# Antibody substitutions at the ADA2a SWIRM domain interface

Target, the SWIRM domain of *Arabidopsis thaliana* transcriptional adapter ADA2a: PRIYSGLDTWDVDGLLGADLLSETEKKMCNETRILPVHYLKMLDILTREIKKGQIKKKSDAYSFFKVEPSKVDRVYDMLVHKGIGDST

Starting antibody Fv: VH: EVQLVQSGAEVKKPGASVKVSCKASGYTSTGQVIHWVRQAPGQGLEWIGGINLAYDRTKYRRKFQGRVTMTADTSTSTVYMELSSLRSEDTAVYYCTRLVIYGEHLALAYWGQGTLVTVSS VL: DVQVTQSPSSLSASVGDRVTITCRSSQSNSPDKGKFELSWYLHKPGKAPQLLIYGASNRASGVPDRFSGSGSGTDFTLTISSLQPEDFATYYCLQISVSQYTFGQGTKVEIK

Predicted structure:
Amino acid sequence: PRIYSGLDTWDVDGLLGADLLSETEKKMCNETRILPVHYLKMLDILTREIKKGQIKKKSDAYSFFKVEPSKVDRVYDMLVHKGIGDST
Amino acid sequence: EVQLVQSGAEVKKPGASVKVSCKASGYTSTGQVIHWVRQAPGQGLEWIGGINLAYDRTKYRRKFQGRVTMTADTSTSTVYMELSSLRSEDTAVYYCTRLVIYGEHLALAYWGQGTLVTVSS
Amino acid sequence: DVQVTQSPSSLSASVGDRVTITCRSSQSNSPDKGKFELSWYLHKPGKAPQLLIYGASNRASGVPDRFSGSGSGTDFTLTISSLQPEDFATYYCLQISVSQYTFGQGTKVEIK
């Protein structure tokens, strides 16, 4: 199913929260079909749990979310790009 | 704890500019966004605009486009709102406020104490 | 542009009364995409506004349970189930969208 989804018509411009995202973040949300406010929630959860020591590596993050690990990976990578968390 | 502390009251003449500061303490997460809201005497709350500190990106209410400039100094977690070509109707209390994400919802959860700007000839 | 209209503009009530304030947006919120958020604020002279309700129906931290919010689409309601002396204030709804933040004109709740 996921191999047929992605980049054709999903566009987060005009959706609530999109104005809070960089162009790179918008591109990632478009590719992964994540709503801007859901992405922002994921960032908030990840940041909090990393600072609390509950998440020490990327795979630790999977249990905090109901979405596929590949989407969690993309959001985690974005957070690492912002300077929070380890790239492993 | 999150606190927003604004600069002191200002008295200006018509045609001048005013620059109000807002220092955010307790900020530790990415994506901090500060908005400005004012209340003129006898009037309701009015949104002016906002700035995303992470991306130096601003958005202004159309009515203020061309007269307002918002900037940030991320090293001190301080934002500034400058309003130019002041008129008497710009007399108001100006608030900075922080946009917060609760789950998948947005709200203006933290507010500065307000800065009175008086424009009189 | 989006219009946000509160009703009533003012009301008089006694301590213990149930108070209902409505907020109407000129744009309907899409159920599946979430074009905007609606939140409610309390504002007293000389004090900063205080968030009461976010996402139409969620109480902010520290807000007493006598405050509740409801609504969807274009029509939203703030209810104070039993008005207390500290609740005499002006109340505002706020619509947040990708393009703009729009406050209602406010509802002043006065002691009768």

Numbering is sequential along each chain. Binder residues carry VH or VL, and all others belong to the target.

The site combines exposed leucines with polar edges. Target Leu16, in a loop, meets VH Leu106 and VL Glu37. Helical Leu20 meets VH Val33, VH Leu99 and VH Leu106, while CDR-H2 reaches Asp19, Leu21, Ser22, Glu25 and Lys82. CDR-H3 also lies against a helix bearing Val37, His38, Leu40 and Lys41.

Every structure and binding outcome here is computed rather than measured. Each step makes substitutions in the running best, initially the starting Fv.

## Step 1

Computationally, the binder carrying VH Gly103→Arg and VL Gly34→Met binds less favorably than the running best. The CDR-H3 glycine only grazes Val37 and Lys41, and the CDR-L1 glycine grazes Leu16. With both enlarged, no reliable pose emerges. Crowding or lost loop flexibility could be responsible, and both glycines stay.

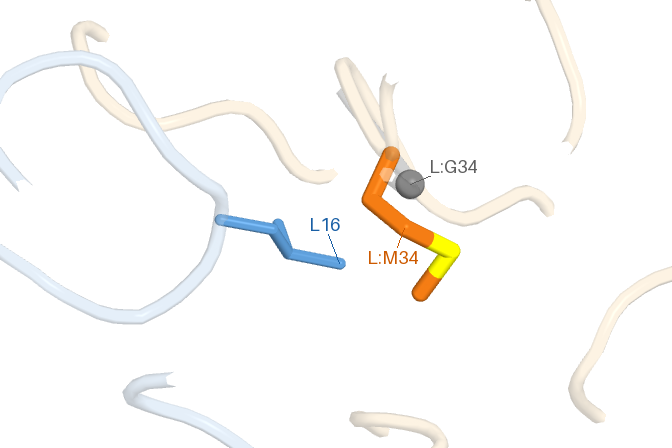
VL Gly34→Met beside target Leu16, with the old side chain gray, the new one orange and target residues blue. Throughout, dashed lines are the polar contacts of just the one model drawn; the text follows the consensus of the predictions, so the two can differ.

## Step 2

With VH Glu104→Thr, VL Lys33→His and VL Glu37→Trp present, the binder's hold is predicted to loosen greatly. Beforehand, VH Glu104 lies against Val37, His38 and Lys41 and hydrogen-bonds to His38, VL Lys33 brushes Leu15, and VL Glu37 contacts Leu16. The variant cannot be placed confidently and is dropped. Tryptophan may be too bulky beside Leu16, but its effect is not isolated.

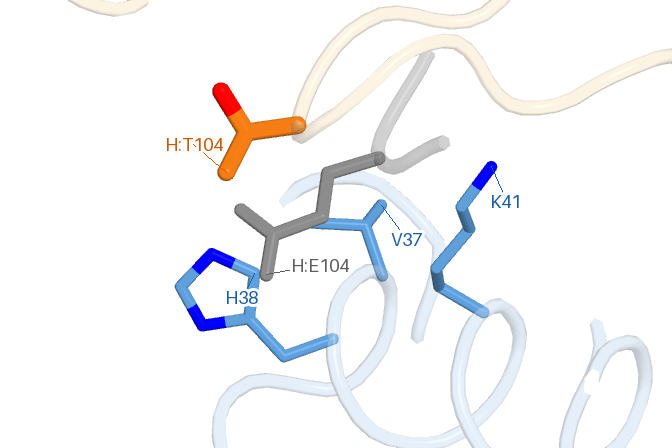
VH Glu104→Thr with target Val37, His38 and Lys41.

## Step 3

For VH Tyr55→Asp, VH Arg57→Ala and VL Ser97→Trp, the prediction is a far looser binder than the running best. VH Tyr55 normally rests on Leu21 and Ser22 and hydrogen-bonds to Glu25 and Lys82, while VH Arg57 bonds to the backbone of Asp19 and Leu21. VL Ser97 scarcely reaches Leu16. Stripping CDR-H2 while enlarging CDR-L3 leaves no dependable pose, and nothing is kept.

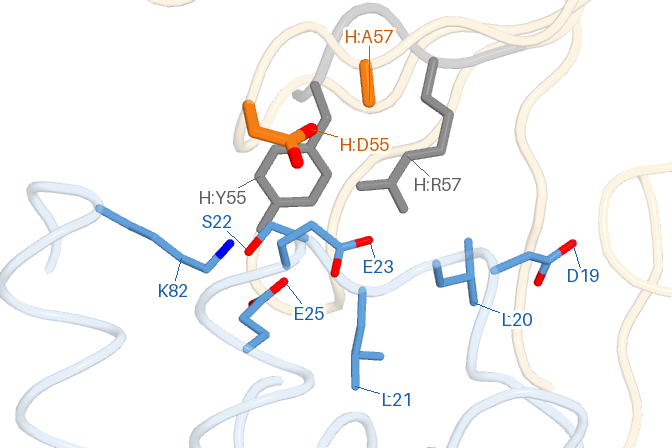
VH Tyr55→Asp and VH Arg57→Ala with target Asp19 through Glu23, Glu25 and Lys82.

## Step 4

Computationally, the binder carrying VH Arg57→Asn and VH Glu104→Tyr binds slightly less favorably, so the running best stands. The asparagine bonds to the backbone of Leu20 and Leu21, replacing bonds to Asp19 and Leu21. The tyrosine keeps the His38 bond but trades Val37 and Lys41 for Leu35. VH Leu99 and VH Leu106 both leave Leu20, which may outweigh new CDR-H1 contacts.

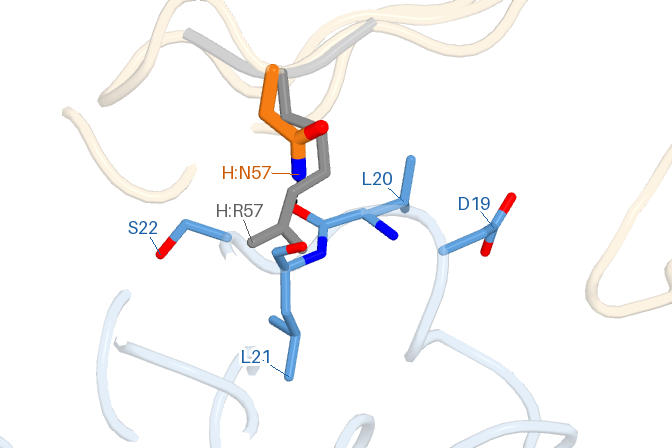
VH Arg57→Asn with target Asp19 through Ser22, the old binder overlaid on the new pose.

## Step 5

With VH Thr30→Val and VH Ile101→Leu present, the hold is predicted to tighten greatly, and both enter the running best. In CDR-H3, isoleucine contacts Leu40, whereas leucine reaches Lys41 too. Moving the branch away from the backbone may suit this helix, where lysine's hydrocarbon stem extends the nonpolar surface. VL Val98 also gains Ala18. Neither residue at VH 30 contacts the target steadily, but an indirect effect is possible, so the gain belongs to the pair.

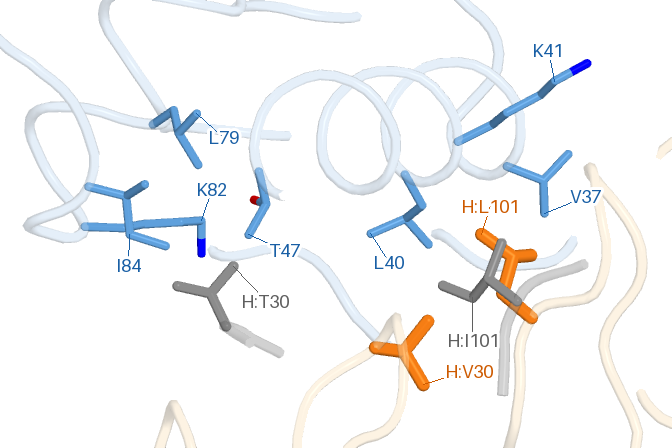
VH Ile101→Leu and VH Thr30→Val with target residues including Val37, Leu40, Lys41 and Thr47.

## Step 6

For VH Ser29→Asn and VL Val98→Leu, the prediction is a looser binder than the running best. The CDR-H1 asparagine keeps serine's contact with Asp44 and adds a hydrogen bond. The CDR-L3 leucine keeps Gly14 but loses Ala18 and Asp19. Asp19 gains hydrogen bonds to VL Ser99 and loses its salt bridge to VH Lys59, possibly a poor exchange. Neither substitution is retained.

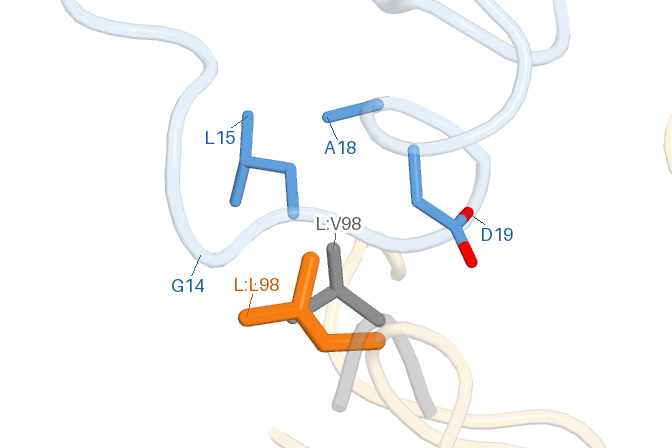
VL Val98→Leu with target Gly14, Leu15, Ala18 and Asp19.

## Step 7

Computationally, the binder carrying VH Glu104→Phe and VL Gln100→Glu binds comparably to the running best, which stays. Phenylalanine covers Val37, His38 and Lys41 as glutamate does, without the His38 hydrogen bond. Ring packing may compensate, along with a new contact between VH Leu101 and Val37. VL 100 has no steady target partner in either form.

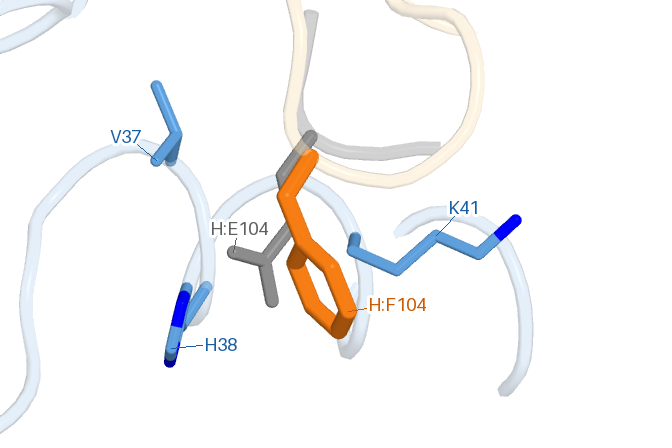
VH Glu104→Phe with target Val37, His38 and Lys41.

## Step 8

With VH Arg57→Lys and VH Glu104→Phe present, the hold is predicted to loosen greatly, and the pair is dropped. Phenylalanine again covers Val37, His38 and Lys41. The lysine loses arginine's backbone bonds to Asp19 and Leu21 and approaches the like-charged Lys26. VH Tyr55 also loses Lys82, and the VH Lys59 bridge to Asp19 breaks. This suggests a disturbed CDR-H2, though neither substitution is tested alone.

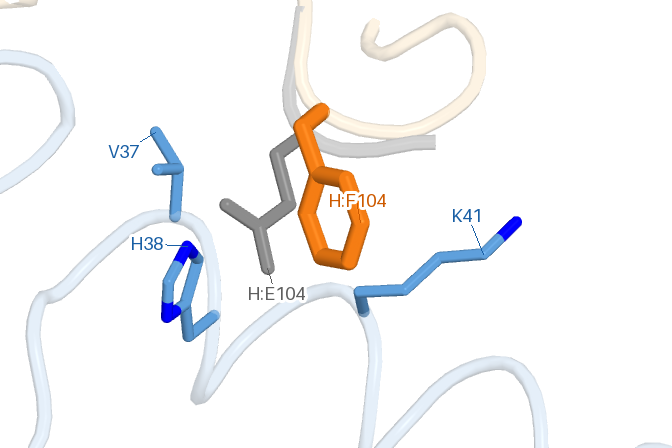
VH Glu104→Phe beside target Val37, His38 and Lys41.

## Step 9

For VH Gly103→Gln and VH Leu106→Arg, the prediction is a far looser binder than the running best. The glycine only skims Lys41, but VH Leu106 lies against both Leu16 and Leu20. A charge between those leucines is plausibly costly, although the glutamine may also strain CDR-H3. The variant has no trustworthy pose and is discarded.

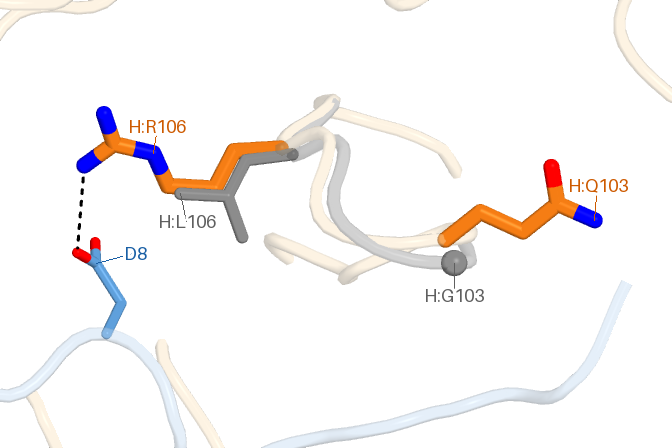
VH Leu106→Arg and VH Gly103→Gln with target Asp8, the old binder overlaid on the new pose.

## Step 10

Computationally, the binder carrying VL Glu37→Ser binds about as well as the running best and does not replace it. Glutamate rests against Leu16, which the shorter serine hardly reaches. VH Val30 gains Leu20, while CDR-H2 loses some contacts with Asp19, Leu21 and Lys82. The negative charge appears dispensable, as might be expected beside a leucine.

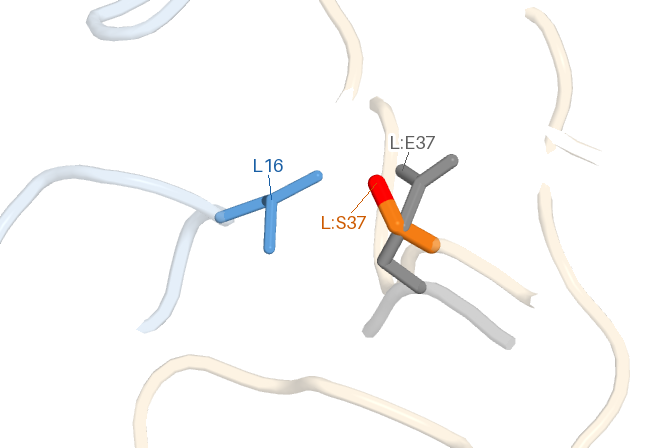
VL Glu37→Ser with target Leu16.

## Step 11

With VH Ser29→Arg and VL Lys33→Leu present, the hold is predicted to loosen, so neither is kept. The new arginine gives up serine's Asp44 contact and sits near Lys82. VL 33 goes from brushing Ile3 to resting on Tyr4. VH Arg57 gains a salt bridge to Glu23 but approaches Lys26. Repulsion between positive charges may outweigh the gains.

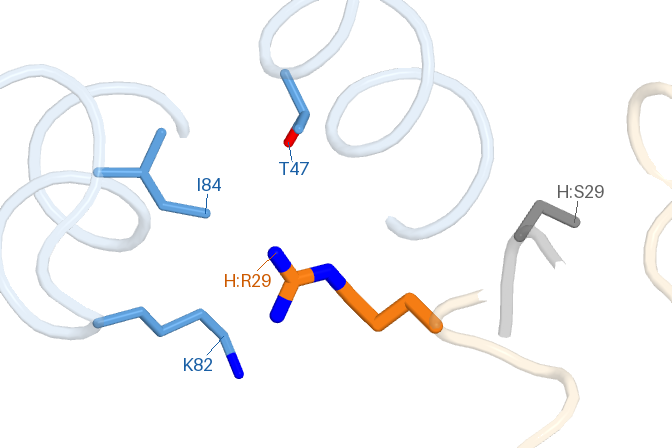
VH Ser29→Arg with target Thr47, Lys82 and Ile84, the old binder overlaid on the new pose.

## Step 12

For VH Tyr27→Arg and VL Asp32→Met, the prediction is a binder on par with the running best, which stands. The original residues only graze Thr47 and Arg2, respectively. The new arginine lies near the like-charged Lys51, and the methionine finds no steady partner. These peripheral positions may matter little, or new packing on Leu15, Leu20 and Val37 may offset a cost.

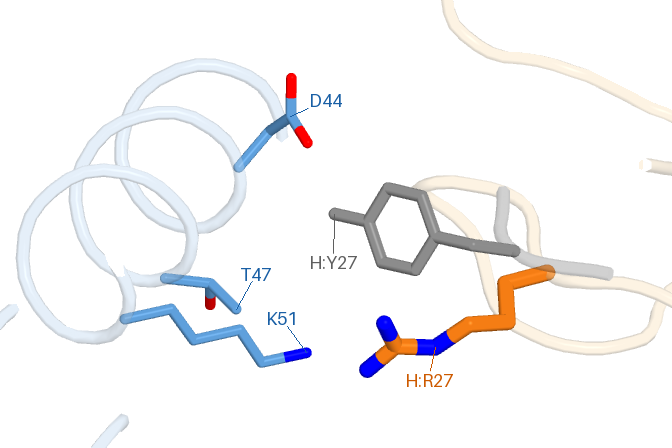
VH Tyr27→Arg with target Asp44, Thr47 and Lys51.

## Step 13

Computationally, the binder carrying VL Ile96→Trp binds far less favorably than the running best. This CDR-L3 isoleucine sits against Leu16, and replacing it is enough to leave the pose unresolved. The likely reason is that the rigid indole ring cannot fit the space around Leu16. Isoleucine stays.

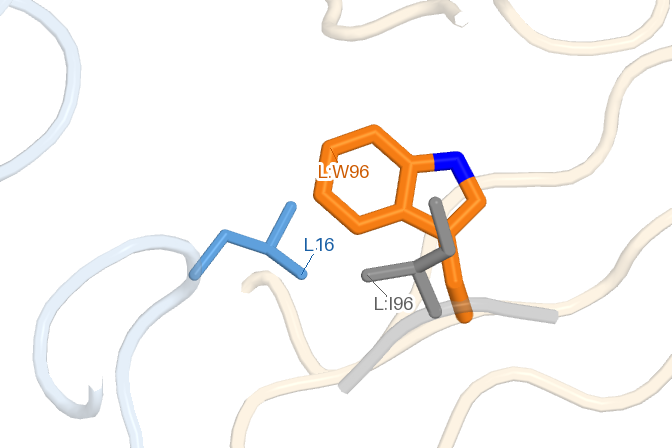
VL Ile96→Trp with target Leu16.

## Step 14

With VL Gly34→Ile present, the hold is predicted to tighten slightly, and the variant becomes the running best. The glycine's backbone hydrogen-bonds to that of Leu16. Isoleucine preserves this bond and adds side-chain packing on the same leucine, while VL Lys33 gains Leu15. The benefit probably comes from covering more nonpolar surface with the backbone pairing intact.

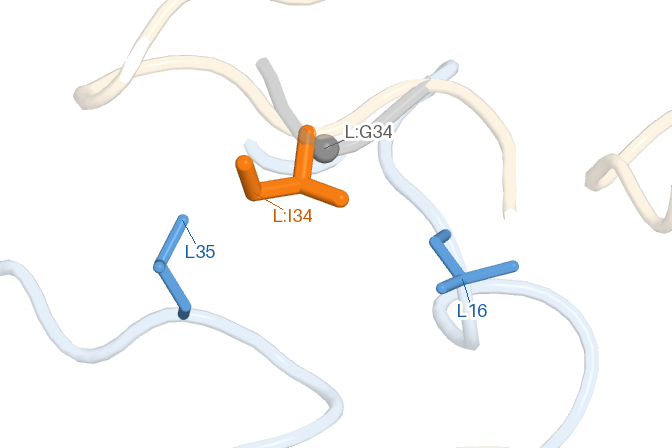
VL Gly34→Ile with target Leu16 and Leu35.

## Step 15

For VH Val30→Thr, VH Tyr55→Ser and VH Leu99→Ala, the prediction is a far looser binder than the running best. VH 30 loses the Leu40 contact it has at this stage, and VH 99 loses Leu20. Serine at VH 55 still bonds to Glu25 but lacks tyrosine's reach to Leu20, Leu21, Ser22 and Lys82. The pose shifts, and VH Leu101 leaves Leu40. New CDR-H1 contacts apparently cannot replace the lost packing, and all three substitutions are dropped.

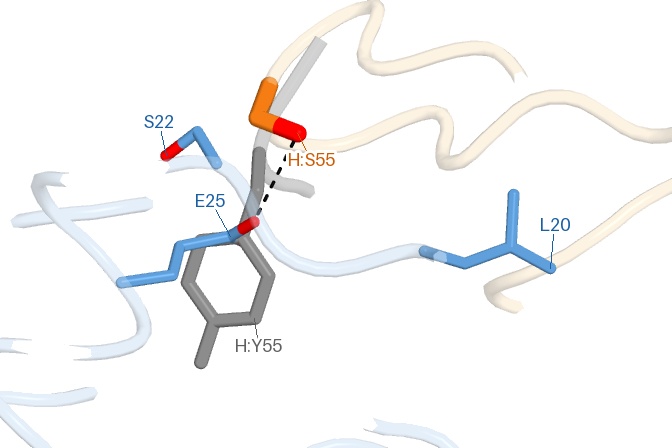
VH Tyr55→Ser with target Leu20, Ser22 and Glu25, the old binder overlaid on the new pose.

## Step 16

Computationally, the binder carrying VH Gly31→Val, VH Glu104→Phe and VL Glu37→Ser binds more favorably and becomes the running best. Where glycine has no steady contact, VH Val31 spans Leu20 and Leu40. Phenylalanine trades the His38 hydrogen bond for packing while keeping Val37 and Lys41, and serine maintains contact with Leu16. VH Val30 gains Leu43 and a backbone hydrogen bond to Asp44.

The valine is a plausible contributor, since the other two substitutions appear in level outcomes in steps 7 and 10. Those backgrounds differ, however, so the credit stays with the trio.

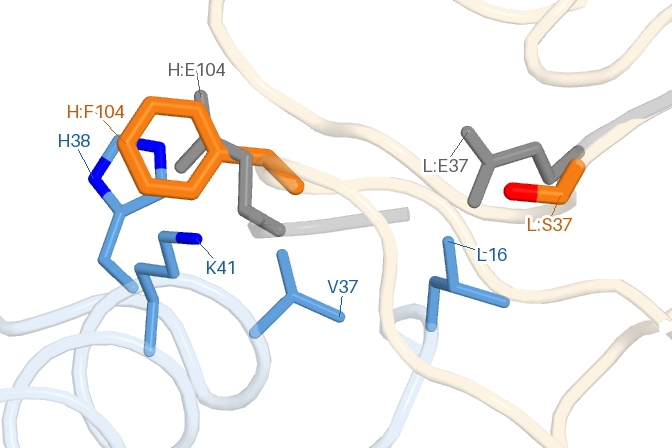
VH Glu104→Phe and VL Glu37→Ser with target Leu16, Val37, His38 and Lys41.

## Step 17

With VH Arg57→Glu and VH Phe104→Asp present, the hold is predicted to stay about the same, and the running best is unchanged. Glutamate loses arginine's bond to the Leu21 backbone and only skims Asp19, whose bridge to VH Lys59 breaks. Aspartate hydrogen-bonds to His38 but gives up Val37 and Lys41. VH Leu106 gains Val37, and VL Lys33 gains Thr9 and Trp10. The contacts do not clearly explain why a charge reversal is tolerated.

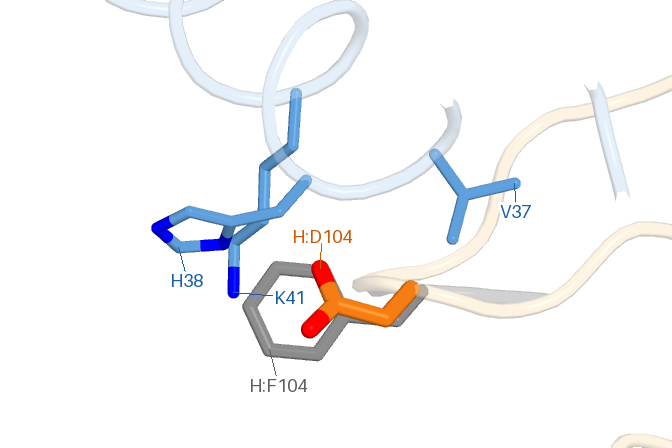
VH Phe104→Asp with target Val37, His38 and Lys41.

## Step 18

For VL Val98→Arg, the prediction is a binder on par with the running best, so valine stays. Arginine keeps Gly14 and exchanges Leu15 and Asp19 for a salt bridge to Asp13. It also approaches Lys26, and VH Lys59 loses its Asp19 bridge, so the electrostatic gains and losses may cancel.

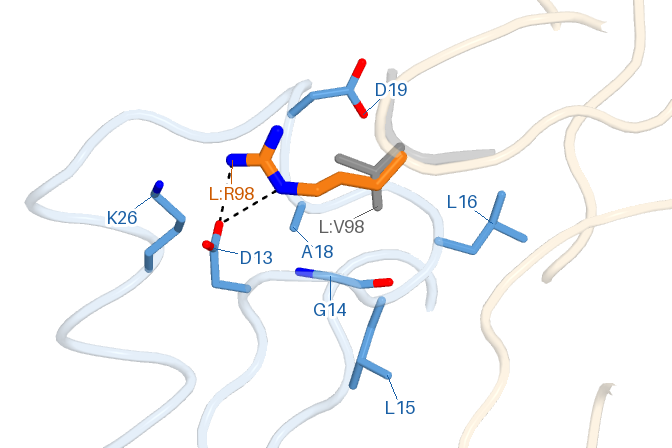
VL Val98→Arg with target residues including Asp13, Gly14, Asp19 and Lys26.

## The overall best design

The step 16 design ranks best and is predicted to bind far better than the start, with a confidently modelled interface. It carries VH Thr30→Val, VH Gly31→Val, VH Ile101→Leu, VH Glu104→Phe, VL Gly34→Ile and VL Glu37→Ser.

Final sequence: VH: EVQLVQSGAEVKKPGASVKVSCKASGYTSVVQVIHWVRQAPGQGLEWIGGINLAYDRTKYRRKFQGRVTMTADTSTSTVYMELSSLRSEDTAVYYCTRLVLYGFHLALAYWGQGTLVTVSS VL: DVQVTQSPSSLSASVGDRVTITCRSSQSNSPDKIKFSLSWYLHKPGKAPQLLIYGASNRASGVPDRFSGSGSGTDFTLTISSLQPEDFATYYCLQISVSQYTFGQGTKVEIK

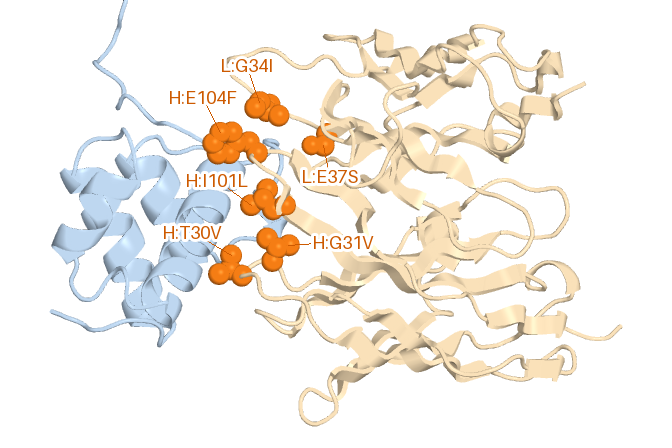
The final complex, with the target pale blue, the binder pale orange and side chains that differ from the start as orange spheres.

## What this target wants from a binder

The predictions favor medium-sized aliphatic side chains over the target's leucines: VL Ile34, VL Ile96 and VH Leu106 around Leu16, and VH Val31, VH Leu99 and VH Leu101 across Leu20 and Leu40, with VH Val30 beside Leu43.

At the polar edge, the favored design has VH Tyr55 combining ring packing with bonds to Glu25 and Lys82, a small VH Ser29 bonding to Asp44, and VH Lys59 pairing with Asp19. VH Arg57 and VH Phe104 fit well, though acidic replacements are tolerated together. VL 37 accepts glutamate or serine, and VL 98 valine or arginine.

The predictions most directly disfavor tryptophan at VL 96. Combined substitutions also argue, less certainly, against shrinking VH 55 or VH 99, charging VH 106, enlarging VH Gly103, or placing arginine at VH 29 near Lys82.